# Antibody Fv variants against a Bacteroidota alpha/beta fold hydrolase

The target is an alpha/beta fold hydrolase from Bacteroidota.

Target sequence: MKEYLFQLPDPFPLENGEVLAGAHVAYRTWGQLNAARDNVVWVCHALTANADVLDWWPGLFGEGYFFDPADWFIVCANILGSCYGSTCPLDVDPATGLGRFQDFPLLTIRDLVAAHDALRQELGLRYVHTLIGGSLGGQQALEWAVSQPKAFGHLVVIATSACCPPREPPMSVCT

Starting Fv, with heavy (H:) and light (L:) chains each numbered sequentially: VH: QVQLQQSGADLVRPGASVKLSCTASGFSVTDYMMHWVKQRPEQGLEWIGRILTKSGEIKYAPKFQDKATLTADTSSNTAYLQLSSLTSEDTAVYYCGRGSNLDSWGQGTTLTVSS VL: DIVMTQSQKLMSTSVGDRVSITCKASQIIKDKVAWYQQKPGQSPKPLIYLGRFFATGVPDRFTGSGSGTDFTLTINNVQSDDLADYFCLQIYSLPLTFGAGTKLELK

Backbone model:
């Protein structure tokens, strides 16, 4: 299982005028991009989830399920500010060499979108067939689709939980 | 395609100064901090410093604070390392590197300081 | 300054072996270690970031592990192309500091 690291543009500009120095995004992929480059599924995970979408969403993603890696190129990146590998408040600020805690800037949904859009461009994914997310990930997916309407074919927003097993209610806790 | 192309090997006399270049392609130097690293066989890899090319903010390792000067030219997409008052201790290979994780390295510039 | 110690300067191995290269920090640095491969006459090539994340194009047989002070680069099923010098780098605080390196050679 391969987890990659994408180094964001540095310094990374934020909506409030502040910047993040040395910022990065951790992400995972499954499957292969097809020749038409039209089989991309991008998953925006919930705040309490991580980028290992095949582990927490097996009813929707996985061999034999709707988003099977045999047919789809699946991308899931950790949200900026979460401590699952992307830059977060516990990181050391490379400009000062100190922990970021009190100095970590407030991030908006647009900042989260900008970080993952930079990754999408780095991966050369001009078109994403399906953008899917729930909870905070749903807010990110919606903002992204609005800001880049030609980049996404389909938008799926799940209101409560994106990590439920197939036989459990959609609102069950997947934290 | 991210690439860092460094200037060619140089042979200089003690006491002179030299300016080494590192030209980026596939990204803008304004988007990433740029590092410089010195390599000698017995001393290994030594971090010289880094520049945040957009703001011009620079940090040096204490050992290089009076030896090295980092600059950048955003119009040519090039970072520079200037070394002053050269001695035989400055004979080394010098690398530029991109970003906090040094995720891309130039090919290196061999500097020889010889009388 | 944080000292990164690679206690084995030279390791001898055979093709197909499993090799572990270690790096110890002089203080806790969380997961802020990168690993690089360098062959003669070449620049360092990134392998692992933040202790465990893959650099682009790195074979699955390379893995990074550890946090705190003790870090390991493991090479499974060593290939002849893997014979090189290996360096750790801490990116926890300035100045950035490298380990002295471990040379991997064929028995």
């Amino acid at each position: 299982m391969k987890e990659y690291l994408f180094q964001l543009p540095d310094p990374f500009p934020l909506e409030n005028g502040e910047v993040l120095a040395g910022a990065h995004v951790a992400y995972r992929t499954w499957g292969q991009l097809n020749a038409a480059r039209d089989n991309v599924v991008w998953v925006c995970h919930a705040l309490t989830a991580n980028a290992d979408v095949l582990d927490w969403w097996p009813g929707l993603f996985g061999e034999g399920y709707f988003f099977d890696p045999a047919d789809w190129f699946i991308v899931c990146a950790n949200i900026l500010g979460s401590c699952y590998g992307s830059t977060c408040p516990l990181d050391v600020d490379p400009a000062t060499g100190l922990g970021r805690f009190q100095d970590f800037p407030l991030l908006t949904i647009r900042d989260l979108v900008a970080a993952h859009d930079a990754l999408r461009q780095e991966l050369g994914l001009r078109y994403v067939h399906t953008l899917i997310g729930g909870s905070l990930g749903g807010q990110q997916a919606l903002e992204w689709a609005v800001s880049q309407p030609k980049a996404f074919g389909h938008l799926v927003v799940i209101a409560t939980s994106a990590c439920c097993p197939p036989r459990e209610p959609p609102m069950s806790v997947c934290t | 395609q991210v690439q860092l192309q460094q200037s060619g090997a140089d042979l200089v006399r003690p006491g002179a100064s030299v300016k080494l270049s590192c030209t980026a392609s596939g990204f803008s130097v304004t988007d990433y901090m740029m590092h410089w690293v010195k390599q000698r066989p017995e001393q290994g890899l030594e971090w010289i410093g880094r520049i945040l090319t957009k703001s011009g903010e620079i940090k040096y390792a204490p050992k290089f604070q009076d030896k090295a000067t980092l600059t950048a030219d955003t119009s040519s997409n090039t970072a520079y390392l200037q070394l002053s008052s050269l001695t035989s201790e400055d004979t080394a290979v010098y690398y530029c590197g991109r970003g906090s994780n040094l995720d891309s390295w130039g090919q290196g510039t061999t500097l020889t300081v010889s009388s | 300054d944080i000292v990164m110690t690679q206690s084995q300067k030279l390791m001898s191995t055979s093709v197909g072996d499993r090799v572990s290269i270690t790096c110890k920090a002089s203080q806790i640095i969380k997961d802020k270690v990168a690993w690089y491969q360098q062959k003669p006459g070449q620049s360092p090539k990134p392998l692992i970031y933040l202790g465990r994340f893959f650099a682009t194009g790195v074979p699955d047989r390379f893995t990074g592990s550890g946090s705190g002070t003790d870090f390991t680069l493991t090479i499974n099923n060593v290939q002849s192309d893997d014979l090189a010098d290996y360096f750790c780098l801490q990116i926890y605080s300035l100045p950035l500091t490298f380990g002295a390196g471990t040379k991997l050679e064929l028995k």

All structures and binding effects here are computed, not measured, and may be mistaken.

## CDR-L2, CDR-H3 and the target's N-terminal strand

The first trial puts asparagine in place of H:Asp31, histidine in place of H:Asn101 and asparagine in place of L:Phe53, and its predicted affinity is far lower. In the starting design, L:Phe53 of CDR-L2 lies against target Glu3, Tyr4, Leu5, Ala26 and Gly85. H:Asp31 and H:Asn101 hydrogen-bond through their backbones to target Asp10 and Gln7, respectively. The variant has no reliable pose. A small amide probably covers this patch poorly compared with a phenyl ring, but any of the swaps could be responsible.

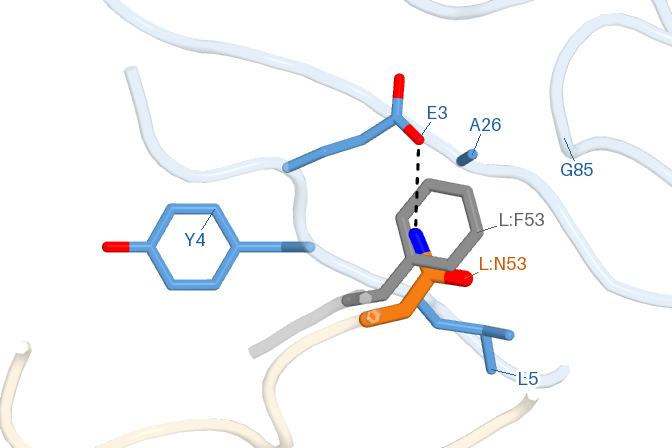
Asparagine in place of L:Phe53 near target Glu3, Tyr4, Leu5 and Ala26, with the old side chain gray, the new one orange and target residues blue. Throughout, dashed lines are the polar contacts of just the one model drawn; some don't hold up in repeat predictions, and the text doesn't count them.

Aspartate in place of H:Gly99, together with tyrosine in place of L:Phe54, is strongly disfavored by the calculation. The CDR-H3 glycine only grazes target Gln7, while L:Phe54 rests on target Lys2 and Tyr4 and pairs its backbone with Glu3. With no dependable pose, the effect of a new charge cannot be separated from that of an added hydroxyl.

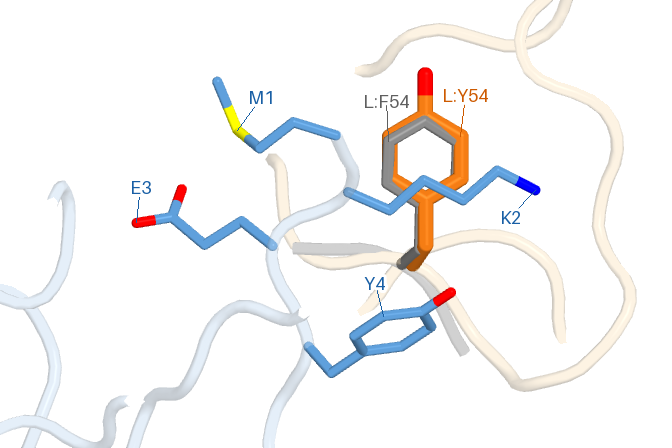
Tyrosine in place of L:Phe54, beside target Lys2, Glu3 and Tyr4.

With arginine in place of H:Gly99 and phenylalanine in place of L:Leu94, the Fv again underperforms badly in silico and cannot be placed with confidence. The CDR-L3 leucine has no stable target contact to lose. Since both charges fare poorly at H:99, the loop may need glycine's small size or flexibility, although neither is tested alone.

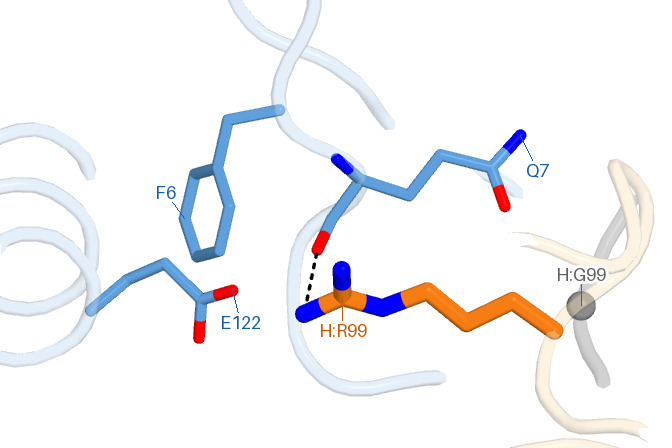
Arginine in place of H:Gly99, with target Phe6, Gln7 and Glu122.

The fourth trial combines tyrosine in place of H:Thr30, methionine in place of H:Glu57 and isoleucine in place of L:Phe54. Predicted affinity falls sharply, and the pose is uncertain. H:Thr30 only brushes target Asp10 and H:Glu57 makes no steady contact, so suspicion falls on L:54, where a branched side chain may fit target Lys2 and Tyr4 less well than a flat ring. The starting design remains the incumbent.

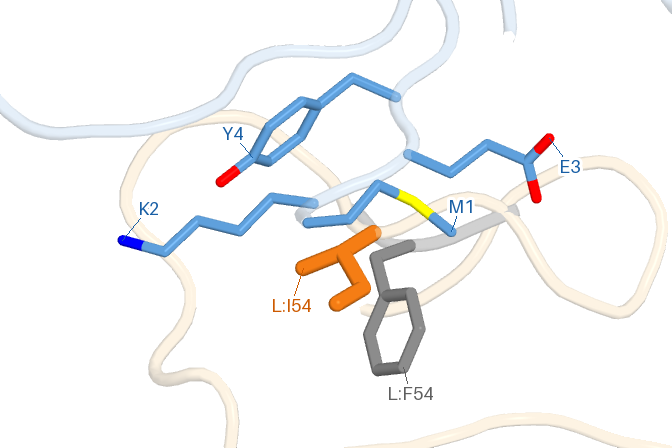
Isoleucine in place of L:Phe54, next to target Lys2, Glu3 and Tyr4.

## CDR-H1 and the target loop from Leu8 to Pro11

Tryptophan in place of H:Tyr32, the only swap in the fifth trial, outperforms the incumbent in silico. The tyrosine lies along target Gln7, Leu8 and Pro9 and hydrogen-bonds to the Gln7 backbone. Tryptophan gives up that bond but extends the contact to Asp10. Nearby, H:Met33 now rests on target Asp10, and the backbones of H:Met33 and H:Ser100 hydrogen-bond to it, while H:Asp31 loses touch with Pro9. The broader indole ring appears to seat CDR-H1 better along this loop, and it is carried forward.

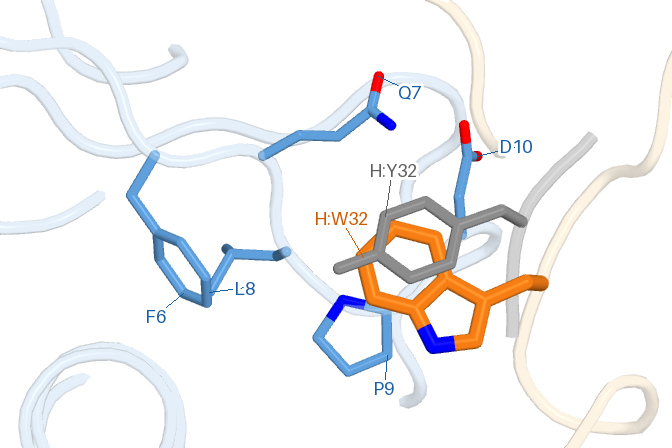
Tryptophan in place of H:Tyr32, along target Phe6 through Asp10.

Methionine in place of H:Asp31 gives a lower predicted affinity. It keeps the backbone pairing with target Asp10 and adds nonpolar contact with Pro9 and Pro13. Elsewhere, however, H:Ser100 loses its backbone hydrogen bond to target Gln7, and L:Tyr92 leaves target Val92. In this setting, those losses may outweigh the local gain.

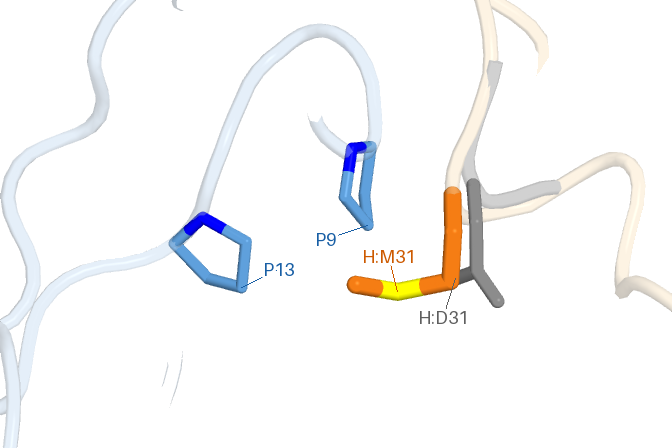
Methionine in place of H:Asp31, near target Pro9 and Pro13.

The seventh trial has asparagine in place of H:Asp31, tyrosine in place of H:Trp32 and methionine in place of L:Phe54. The calculation disfavors it heavily and yields no trustworthy pose. Reversing the tryptophan swap plausibly costs something, but the variant also removes the ring beside target Tyr4 and alters the residue paired with Asp10, so the loss cannot be apportioned.

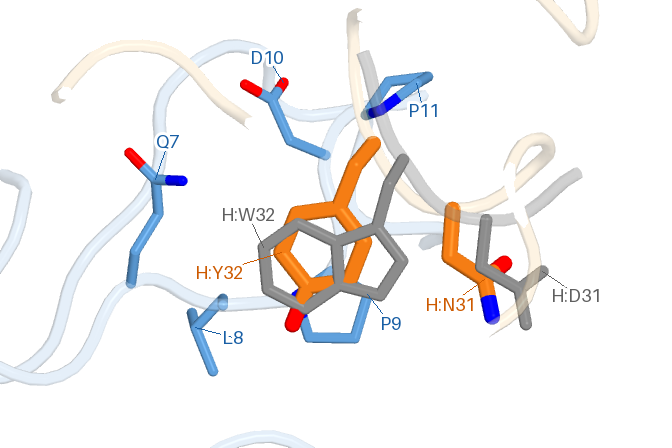
Tyrosine in place of H:Trp32 and asparagine in place of H:Asp31, with target Gln7 through Pro11.

## Light-chain contacts and their heavy-chain neighbors

Arginine in place of both L:Tyr49 and L:Tyr92, with phenylalanine in place of L:Leu94, underperforms by a wide margin in silico. Framework position L:49 still touches target Leu5, L:92 still touches Val92, and L:94 stays at the fringe near Pro94. Both H:Ser100 and H:Asn101, however, lose their backbone hydrogen bonds to target Gln7. Charged side chains are probably poor partners for leucine and valine, even where contact persists.

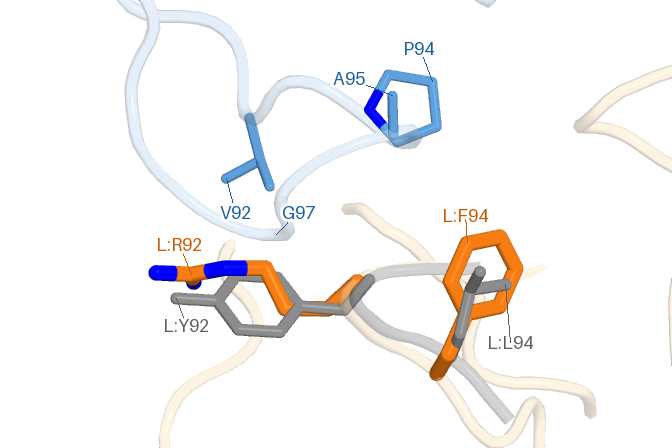
Arginine in place of L:Tyr92 and phenylalanine in place of L:Leu94, near target Val92, Pro94 and Ala95.

Predicted affinity is higher with proline in place of H:Met33 and lysine in place of L:Ala55. Proline, which has no backbone NH, keeps the contact with target Asp10 but not the hydrogen bond, and H:Ser100 also loses its bond to Asp10. H:Trp32 trades its packing against target Gln7 and Asp10 for contact with Phe6 and hydrogen bonds to the backbone of Gln7 and Leu8. Position L:55 hardly reaches target Tyr4 before or after. Proline may therefore act by stiffening CDR-H1 around the tryptophan, though it is not tested alone. Both swaps enter the incumbent.

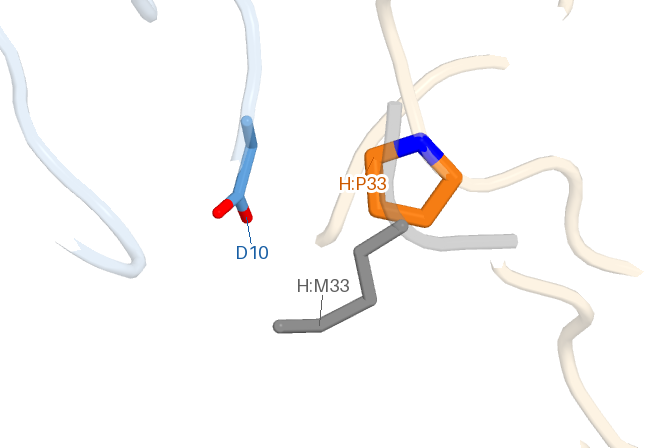
Proline in place of H:Met33, beside target Asp10.

The tenth trial places phenylalanine in place of H:Asp103, leucine in place of L:Arg52 and serine in place of L:Phe53, and is strongly disfavored by the calculation. No credible pose emerges. Removing H:Asp103 might relieve repulsion from target Glu122, but the other swaps remove a salt bridge to Glu3 and the ring covering Glu3, Tyr4, Leu5 and Ala26, which could mask any benefit.

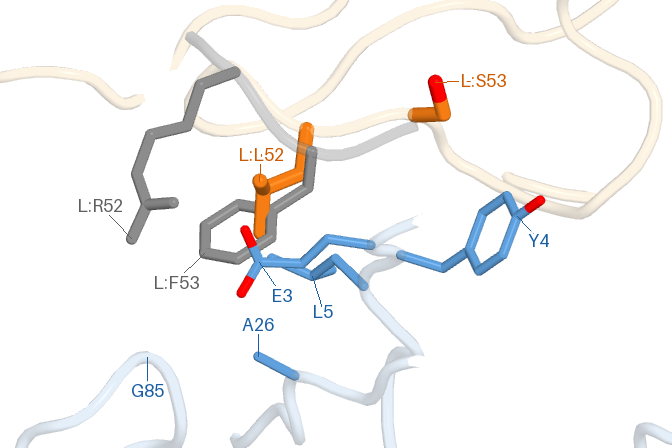
Serine in place of L:Phe53 and leucine in place of L:Arg52, with target Glu3, Tyr4, Leu5 and Ala26.

Histidine in place of H:Pro33 and valine in place of L:Phe53 together give a much lower predicted affinity, again without a settled pose. Valine is nonpolar but probably too short to span the patch around target Leu5, and histidine replaces the rigid residue against Asp10. Every replacement of L:Phe53 so far accompanies a large loss, though always alongside other swaps.

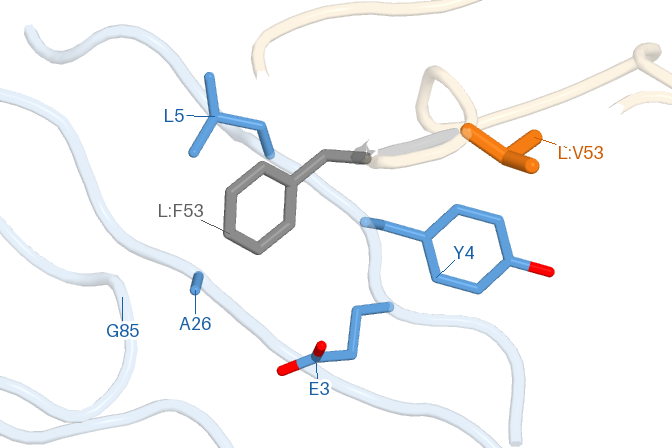
Valine in place of L:Phe53, with the variant laid onto the earlier design's pose near target Glu3, Tyr4, Leu5 and Ala26.

## The heavy-chain loops, target Glu122 and the edge of CDR-L2

The twelfth trial brings methionine in place of H:Asp31, asparagine in place of H:Leu52 and alanine in place of L:Lys55, and it outperforms the incumbent in silico. In CDR-H2, the leucine scarcely meets target Asp10, whereas the asparagine hydrogen-bonds to its backbone. H:Met31 adds contact with target Pro9 and retains the backbone pairing with Asp10. L:55 remains marginal, and L:Thr56 loses its packing against target Tyr4. Because methionine alone was disfavored earlier, the new hydrogen bond is an attractive explanation, although methionine may also behave differently now that H:Pro33 is present. All three swaps are kept, restoring the original L:Ala55.

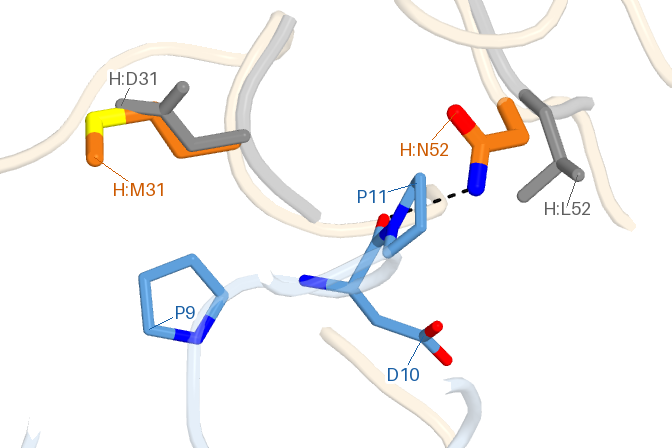
Methionine in place of H:Asp31 and asparagine in place of H:Leu52, with target Pro9, Asp10 and Pro11.

Glutamine in place of H:Arg98, paired with valine in place of L:Thr56, lowers predicted affinity greatly. The arginine forms a salt bridge with Glu122 on a target helix, while glutamine finds no lasting partner. Valine gains closer contact with target Tyr4, and H:Asp103 no longer sits near the like charge of Glu122. Neither apparently makes up for the lost ion pair.

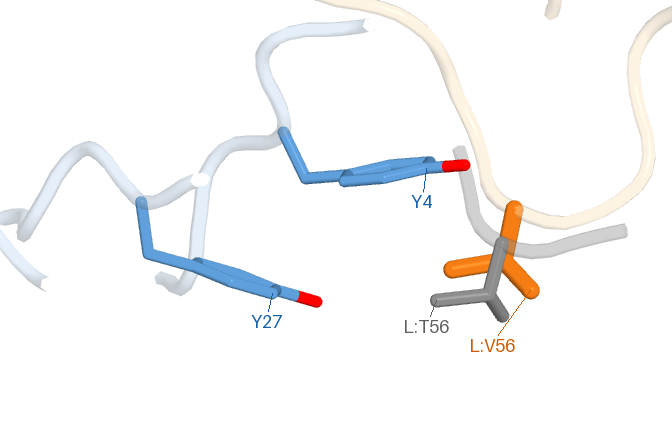
Valine in place of L:Thr56, near target Tyr4 and Tyr27.

With arginine in place of H:Lys54 and tyrosine in place of L:Phe54, predicted affinity is essentially unchanged, and the incumbent stands. Arginine keeps the contact with target Pro11 and adds a hydrogen bond to its backbone, without evident benefit. Tyrosine reproduces phenylalanine's contacts with target Lys2, Glu3 and Tyr4. This apparent tolerance points to H:Asp99 as the likelier cause of the loss in the second trial.

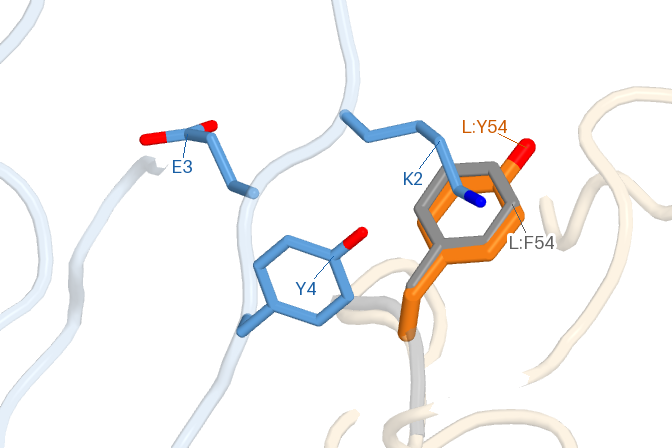
Tyrosine in place of L:Phe54, against target Lys2, Glu3 and Tyr4.

The fifteenth trial sets leucine in place of H:Trp32, histidine in place of H:Arg98 and methionine in place of L:Tyr92, and it underperforms severely in silico. Leucine touches only target Gln7, forfeiting the indole's packing against Phe6, Leu8 and Pro9 and its hydrogen bonds. Histidine does not sustain the salt bridge to Glu122. L:Met92 reaches target Val92, and H:Asp103 exchanges its proximity to Glu122 for a hydrogen bond to Gln7, but these gains seem too small to compensate.

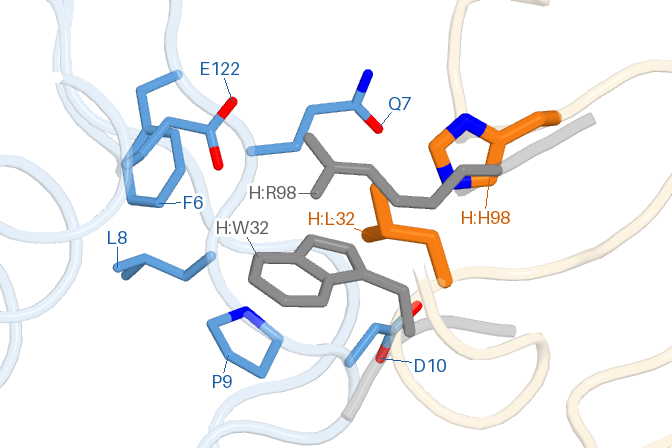
Leucine in place of H:Trp32 and histidine in place of H:Arg98, with target Phe6 through Asp10 and Glu122.

## What the target asks of a binder

The best design overall comes from the twelfth trial: VH: QVQLQQSGADLVRPGASVKLSCTASGFSVTMWPMHWVKQRPEQGLEWIGRINTKSGEIKYAPKFQDKATLTADTSSNTAYLQLSSLTSEDTAVYYCGRGSNLDSWGQGTTLTVSS VL: DIVMTQSQKLMSTSVGDRVSITCKASQIIKDKVAWYQQKPGQSPKPLIYLGRFFATGVPDRFTGSGSGTDFTLTINNVQSDDLADYFCLQIYSLPLTFGAGTKLELK

It differs from the start at H:Met31, H:Trp32, H:Pro33 and H:Asn52. Its predicted affinity is far higher, and its modelled interface carries moderate confidence.

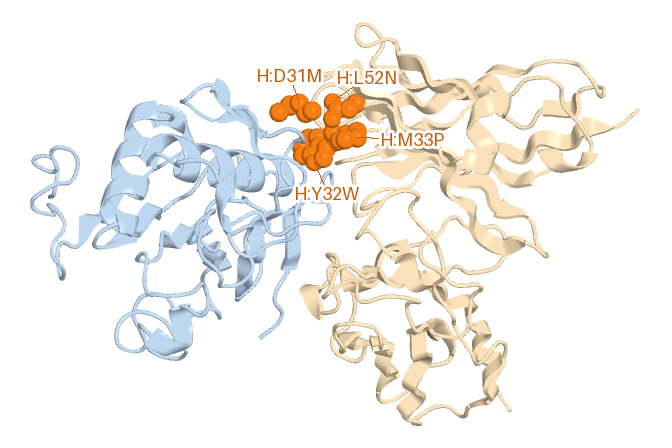
The whole final complex, with the target pale blue, the binder pale orange and side chains that differ from the start as orange spheres.

The predictions favor a binder that follows the target from Lys2 to Pro11. The clearest preference, supported by a lone swap, is tryptophan at H:32, which in the final design offers a broad nonpolar face to target Phe6, Leu8 and Pro9 while hydrogen-bonding to the backbone. Around target Asp10, rigid H:Pro33 and small, polar H:Asn52 are favored in combination with other swaps. The value of H:Met31 is uncertain.

On the light chain, the calculations favor keeping phenylalanine at L:53 and phenylalanine or tyrosine at L:54, with L:Tyr49 and L:Leu50 against target Leu5. The modelled salt bridges join H:Arg98 to target Glu122, L:Arg52 to Glu3 and L:Asp60 to Lys2, although the last is untested.

The changes to avoid, on evidence from combined swaps, are smaller side chains at H:32, L:53 or L:54, charge at H:99, arginine against target Leu5 or Val92, and loss of the positive charge at H:98. An added contact does not by itself raise predicted affinity, particularly when established contacts are lost elsewhere.